Client: An arginine juts from a strand at this site on the target, a 2Fe-2S iron-sulfur cluster-binding protein from Alteromonas.

The target sequence is: MSHTIRITLDEVRKKPQVILKTMEDKRSAPESHCRGGHCGVCKCTLKAGKVRYLREPLAFLDDHEFLPCVSIPDTETVEIELEAG

The starting nanobody is: QVQLVESGGGSAQPGGSLRLSCAVSGSLSNIITLGWFRQAPGKQRELVARINSVGGTPNYADSVKGRFTISRDNGWNTVYLQSNSLKPEDSAVYYCNVFLYDLELEELENYWGQGTQVTVSS

Here is the predicted structure of the unmutated complex.
């Protein structure tokens, strides 16, 4: 069973960090290894909104996938789907 | 380093207008957003208007939609807030904010101006 996490640009501005860190604060983060955009382990599905990358993502990504370890919201709100697990 | 200087504040009558300006200078690589916040006495600082550096529709607080307009120059040296149909509840210190990513420090940064007072009287 999957669930959806909502992260806002304003909360990332108030506590400047990448999406992965904000997900960890909410105790709803995917597993991560490199945390630098190389391996793709942290990859998530973006249900709504857009993200901006602070470093070029080197992992392969489908159209709806993104790397929270190197990105921030680029819209006022992003909605992220996590697979149960 | 980034420096922000607000201007254009002052007193207005209800229904009046003020145009706020924010001069932005310094190392302006990788701007994410530019915007205006305000803080009235005894209240928390709140978003008024914000624009994303890549474009798109500005985000406005519900309390100012249709009355306030945020804009910027092409070089990102100045951001403006055209504040029309002013009400007493718009009285506050207005702050300019830049949110950016500093490539050398590899850190997300917020920069704030010192604020400009807007006072709307009856």
């Amino acid at each position: 069973m999957s669930h959806t996490i909502r992260i806002t640009l304003d909360e990332v501005r108030k506590k400047p960090q990448v999406i992965l860190k904000t997900m960890e604060d909410k105790r709803s983060a995917p597993e991560s290894h490199c945390r630098g955009g190389h391996c793709g382990v942290c990859k998530c599905t973006l249900k709504a909104g857009k993200v901006r990358y602070l470093r070029e993502p080197l992992a392969f990504l489908d159209d709806h996938e993104f790397l929270p370890c190197v990105s921030i919201p680029d819209t006022e709100t992003v909605e992220i789907e996590l697979e149960a697990g | 380093q980034v420096q922000l200087v607000e201007s254009g504040g002052g007193s207005a009558q209800p229904g009046g207008s003020l145009r706020l300006s924010c001069a932005v200078s310094g190392s302006l690589s990788n701007i994410i957003t530019l915007g205006w916040f305000r803080q009235a006495p005894g209240k928390q600082r709140e978003l008024v208007a914000r624009i994303n550096s890549v474009g798109g529709t500005p985000n406005y607080a519900d309390s100012v939609k249709g009355r306030f307009t945020i804009s910027r120059d092409n070089g990102w040296n100045t951001v403006y807030l055209q504040s029309n149909s002013l009400k007493p509840e718009d009285s506050a210190v207005y702050y300019c904010n830049v949110f950016l990513y500093d490539l050398e420090l590899e850190e997300l940064e917020n920069y704030w101006g010192q604020g400009t007072q807007v006072t709307v009287s009856s």

How do they meet?

Consultant: Every structure and binding outcome here is an in silico prediction, not a measurement. That arginine, target Arg52, meets the binder's CDR1 and CDR2. Target Arg13, on a helix, lies against binder Phe37, Phe99, Asn110 and Trp112. CDR2 also faces the target's acidic Asp10, Asp74 and Glu76, while CDR3 covers its nonpolar Pro16, Leu54 and Ile72. Numbering is sequential along each chain, with no antibody scheme.

Client: What does V54M do in CDR2?

Consultant: It comes out ahead in the prediction and becomes the parent sequence. Valine only grazes target Arg52 and Asp74, whereas methionine rests against Arg52, probably thanks to its longer reach.

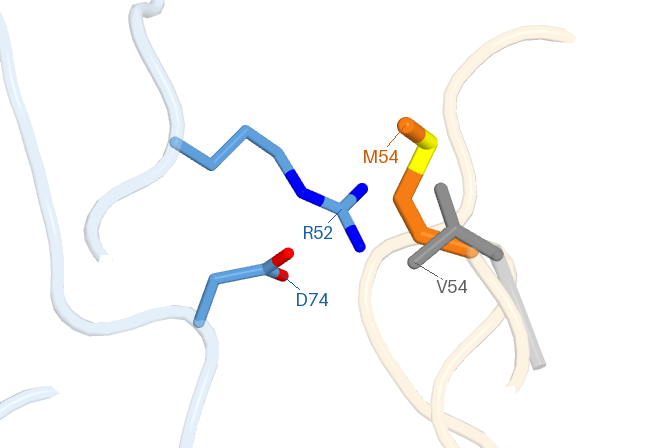
V54M beside target Arg52 and Asp74, with the old side chain gray, the new one orange and target residues blue. These views use one predicted model apiece and draw its polar contacts as dashes; the text counts only contacts that most of the models share.

Client: And S53L+N97T?

Consultant: A large predicted loss. In the parent sequence, CDR2's Ser53 hydrogen-bonds to target Arg52, and CDR3's Asn97 brushes target Arg13. Leucine lacks serine's hydroxyl, a possible cause, but the mutant has no reliable placement to inspect.

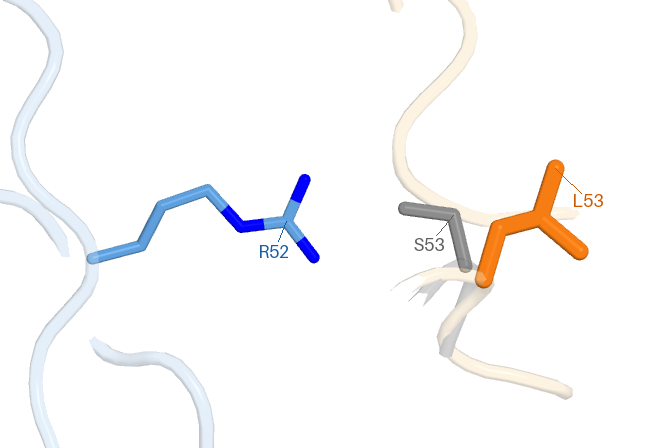
S53L overlaid on the parent complex, with target Arg52.

Client: How about M54Q+N59K+F99Y?

Consultant: It comes out far behind in the prediction, with no dependable structure. Binder Met54 normally meets target Arg52, Asn59 hydrogen-bonds to target Glu76, and Phe99 covers target Val12, Arg13 and Pro16. Burying tyrosine's hydroxyl could be costly, though any of the replacements may be responsible.

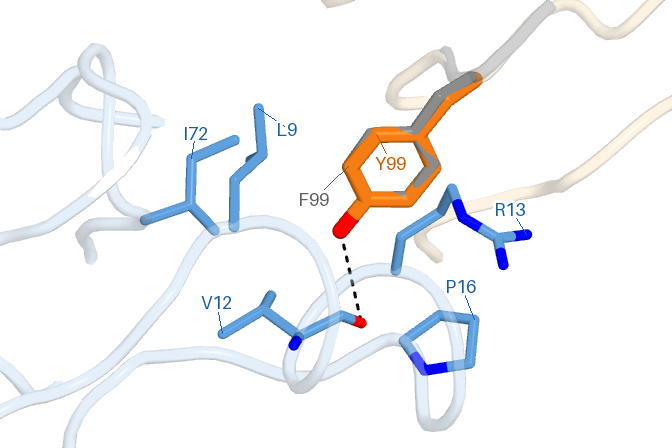
F99Y among target Leu9, Val12, Arg13, Pro16 and Ile72.

Client: What about M54D?

Consultant: That is a predicted loss. Aspartate trades methionine's packing for a salt bridge with target Arg52, but also sits near target Asp74. Repulsion between the acids may outweigh the new pairing.

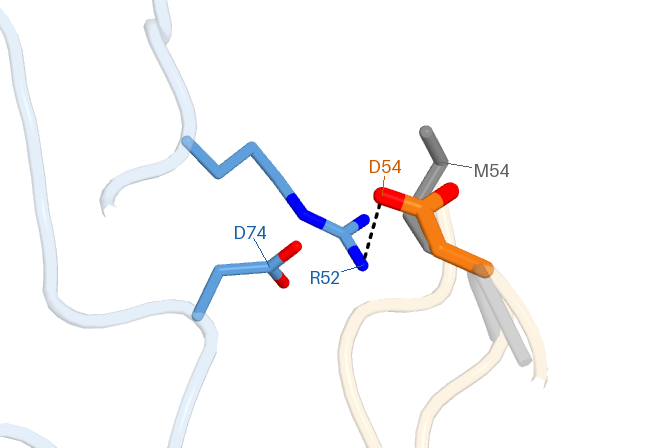
M54D with target Arg52 and Asp74.

Client: How does R50Y+Y101M+N110L fare?

Consultant: The prediction puts it far behind and cannot place it confidently. It gives up binder Arg50's salt bridges to target Asp10 and Glu76, Tyr101's ring against target Leu54, and Asn110, which hydrogen-bonds to target Arg13's backbone. Losing those polar partners plausibly contributes.

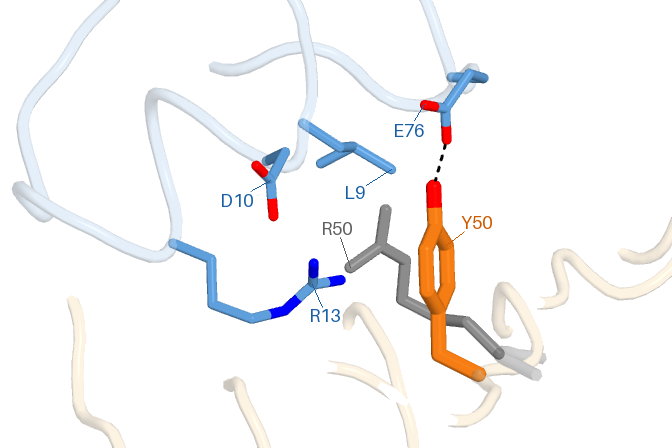
R50Y with target Leu9, Asp10, Arg13 and Glu76.

Client: And N97T+L108I, both in CDR3?

Consultant: The predicted loss is large, and the docking uncertain. Binder Asn97 only skims target Arg13, while Leu108 nestles against target Pro16, Gln17, Leu54 and Ile72. Both new side chains branch nearer the backbone and may fit poorly, but neither replacement appears alone.

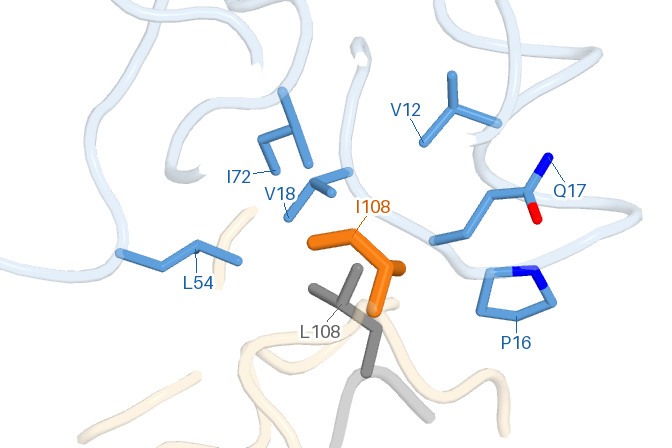
L108I overlaid on the parent complex, near target Pro16, Gln17, Leu54 and Ile72.

Client: What happens with N30D+T33S+N52I?

Consultant: A predicted gain makes this the parent sequence. In CDR1, position 30 goes from no stable contact to a salt bridge with target Arg52, and Ser33 grazes target Leu9 as threonine does. In CDR2, Asn52's hydrogen bonds to target Arg52 and Asp74 give way to isoleucine lying against target Leu9, Asp74, Thr75 and Glu76. The charge pair, the added burial or both could help.

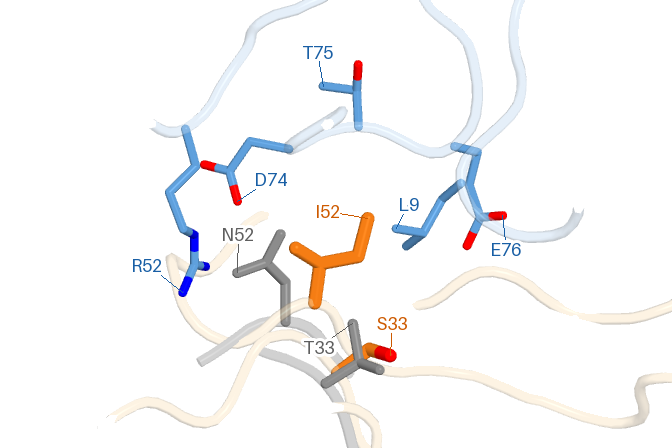
N52I and T33S with target Leu9, Arg52, Asp74, Thr75 and Glu76.

Client: And E109Q?

Consultant: It comes out about level in the prediction and is not kept. Neither side chain at this CDR3 position steadily touches the target, so the charge seems to matter little.

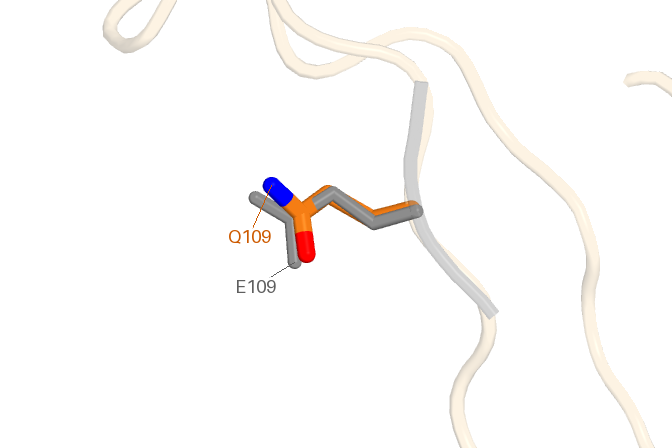
E109Q, with no target residue near enough to draw.

Client: What of I31S+S53D+N59Y?

Consultant: This mutant falls far behind in the prediction, without a trustworthy pose. Binder Ile31, through its backbone, and Ser53 normally hydrogen-bond to target Arg52, while Asn59 leans on target Glu76. Aspartate could in principle pair with arginine, but together these replacements may unsettle the loops.

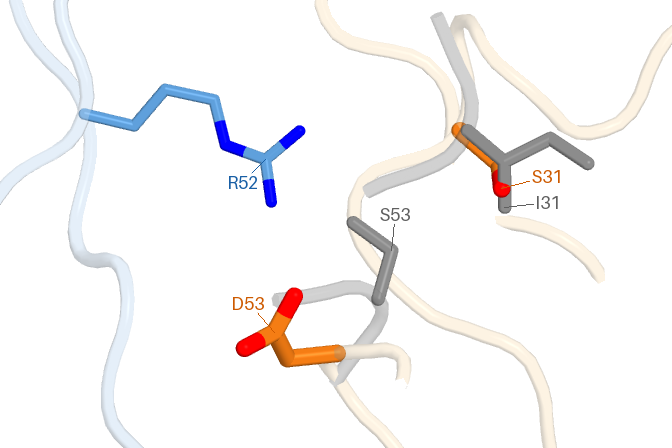
S53D and I31S overlaid on the parent complex, with target Arg52.

Client: How does I31V+R50N+L108H compare?

Consultant: It brings a large predicted loss and docks differently. Position 31 loses its bond to target Arg52, and position 50 its bridges to target Asp10 and Glu76. His108 meets target Val18 instead of leucine's patch. Disturbing several anchors at once probably explains the move.

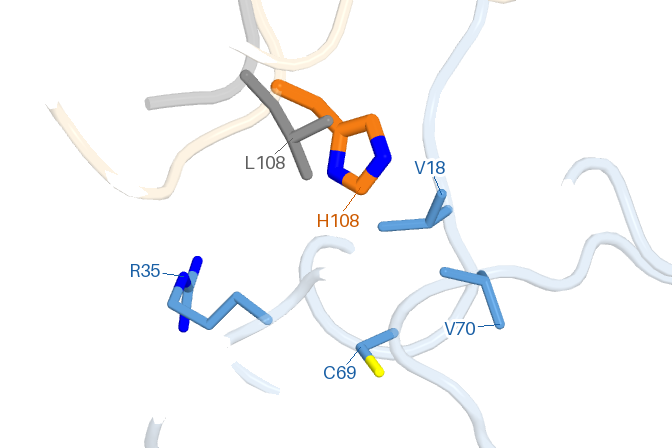
L108H, with the binders superimposed, near target Val18, Arg35, Cys69 and Val70.

Client: And L108K alone?

Consultant: Far behind in the prediction, with no convincing placement. Leucine's patch around target Pro16, Leu54 and Ile72 is largely nonpolar, so burying lysine's charge there is probably expensive.

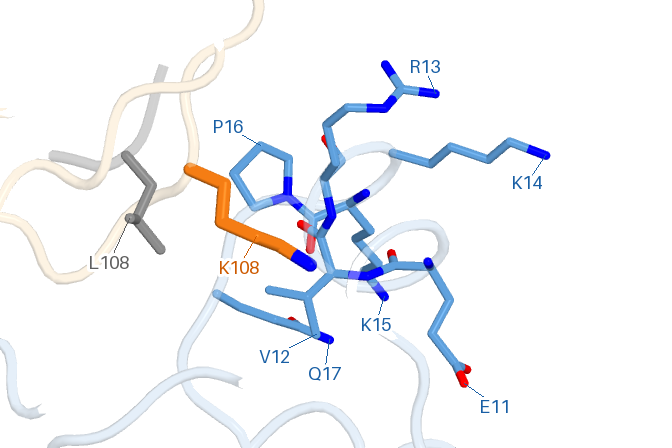
L108K overlaid on the parent complex, beside target Glu11 through Gln17.

Client: What does L34M+D102N do?

Consultant: It comes out ahead in the prediction and is carried forward as the parent sequence. Neither position 34 in CDR1 nor 102 in CDR3 holds a lasting target contact before or after, so the contacts do not explain this.

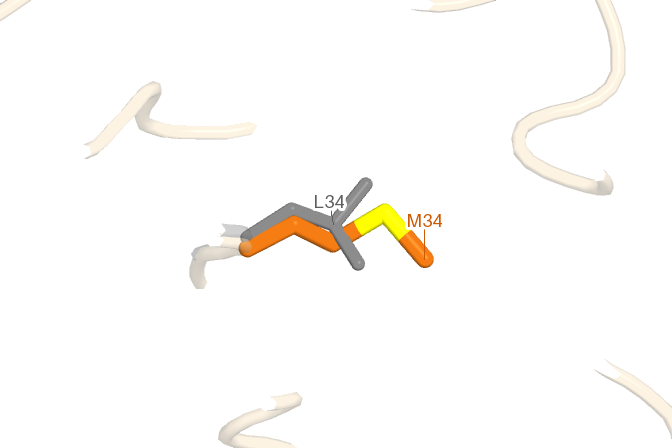
L34M, with no target residue within drawing range.

Client: How about F99R?

Consultant: A large predicted loss, with a changed pose. Phenylalanine in CDR3 now covers target Leu9, Val12, Arg13 and Pro16, whereas arginine scarcely reaches Pro16. A positive charge likely suits neither those nonpolar residues nor Arg13.

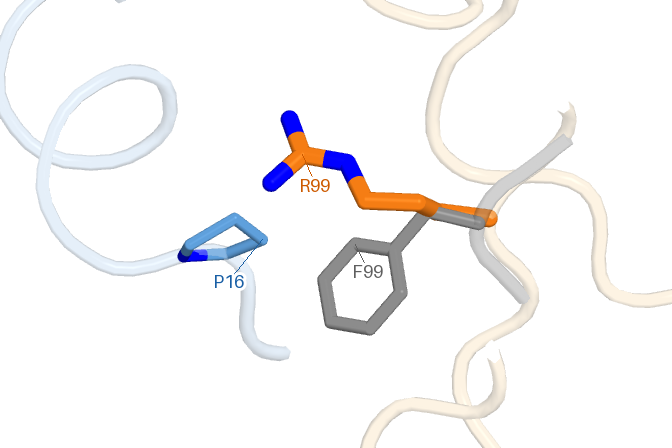
F99R, with the binders superimposed, near target Pro16.

Client: And S33D?

Consultant: The mutant lands far behind in the prediction and lacks a reliable pose. Serine in CDR1 only lightly touches target Leu9, but a carboxylate beside that leucine may lose water without gaining a partner.

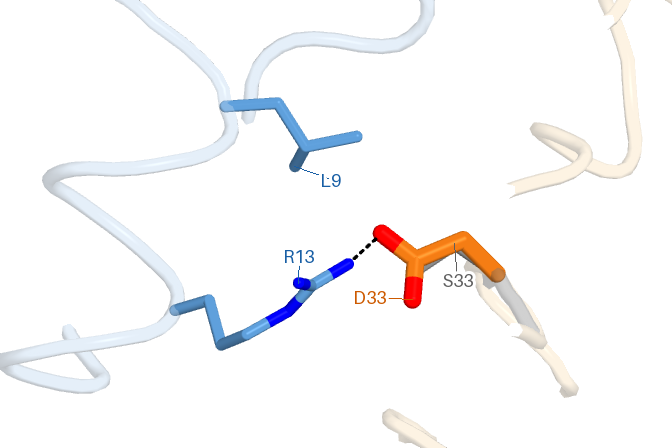
S33D with target Leu9 and Arg13.

Client: What follows from N110G?

Consultant: The predicted loss is large, leaving the placement unresolved. In the parent sequence, CDR3's Asn110 hydrogen-bonds to both the backbone and side chain of target Arg13. Glycine removes the amide side chain and may also loosen the loop.

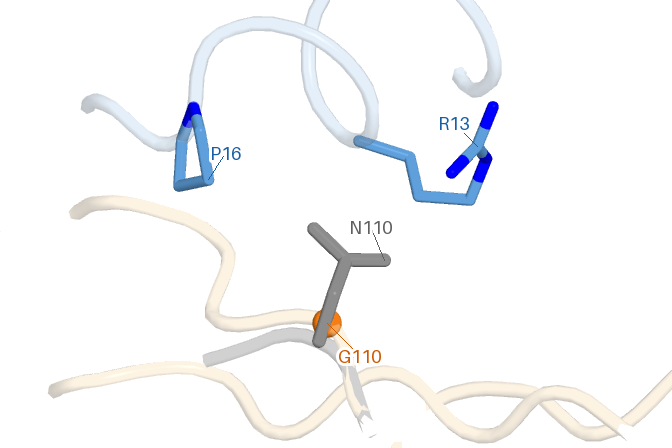
N110G overlaid on the parent complex, with target Arg13 and Pro16.

Client: And R50Y+S53Y in CDR2?

Consultant: It comes out behind in the prediction. Tyr50 merely brushes target Leu9 and Glu76, forfeiting both salt bridges, and Tyr53 grazes target Arg52 without serine's hydrogen bond. Binder Ile32 gains contact with target Leu9, but target Arg13 loses binder Trp112 and one bond to Asn110. The rings seem poor substitutes for those polar pairings.

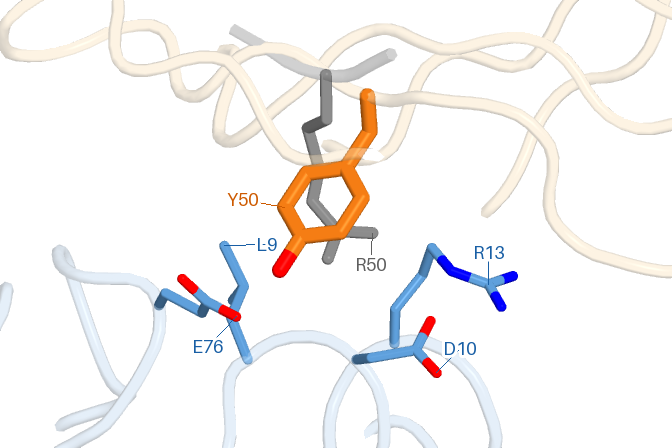
R50Y beside target Leu9, Asp10, Arg13 and Glu76.

Client: What about L108F?

Consultant: A predicted loss. Phenylalanine keeps leucine's contacts with target Pro16, Gln17, Leu54 and Ile72. Elsewhere, binder Ile32 and Arg50 stop packing against target Arg52 and Asp10 respectively, and Asn59 loses its hydrogen bond to target Glu76. The larger ring may nudge the whole binder.

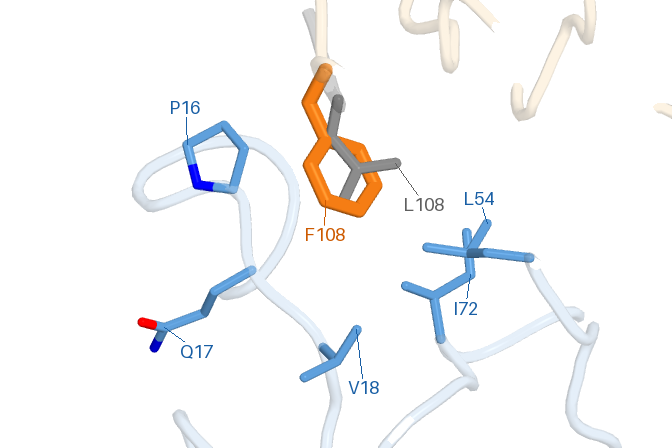
L108F with target Pro16, Gln17, Val18, Leu54 and Ile72.

Client: Which design is best overall?

Consultant: The one carrying N30D+T33S+L34M+N52I+V54M+D102N. It comes out far ahead of the start in the prediction, with moderate confidence in its interface.

Its sequence is: QVQLVESGGGSAQPGGSLRLSCAVSGSLSDIISMGWFRQAPGKQRELVARIISMGGTPNYADSVKGRFTISRDNGWNTVYLQSNSLKPEDSAVYYCNVFLYNLELEELENYWGQGTQVTVSS

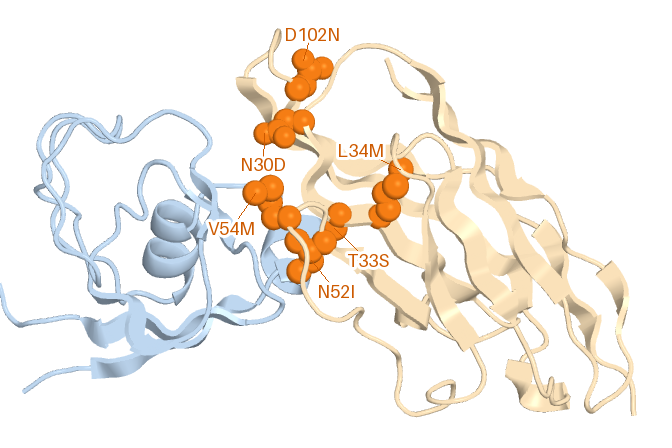
The final complex, with the target pale blue, the binder pale orange and side chains that differ from the start as orange spheres.

Client: So what does this target want?

Consultant: The predictions favor closely fitting nonpolar side chains in CDR3: Phe99 against the target helix, Leu108 on the neighboring patch, and Tyr101's ring retained over target Leu54. Around target Arg13, they favor keeping binder Asn110's amide, alongside the untested Phe37 and Trp112.

In CDR2, the favored design has Arg50 bridging target Asp10 and Glu76, Asn59 bonding to Glu76, and small, polar Ser53 holding target Arg52 together with CDR1's Ile31 and Ile32. Methionine is preferred to valine or aspartate at binder position 54, and ends up against target Asp74. Binder Ile52 and Asp30 are supported only as part of a group, and Asp30's salt bridge is not among the final contacts.

The predictions argue against aspartate at binder position 33, arginine at 99, lysine or a bulky ring at 108, glycine at 110, and combinations that strip out Arg50 or Ser53.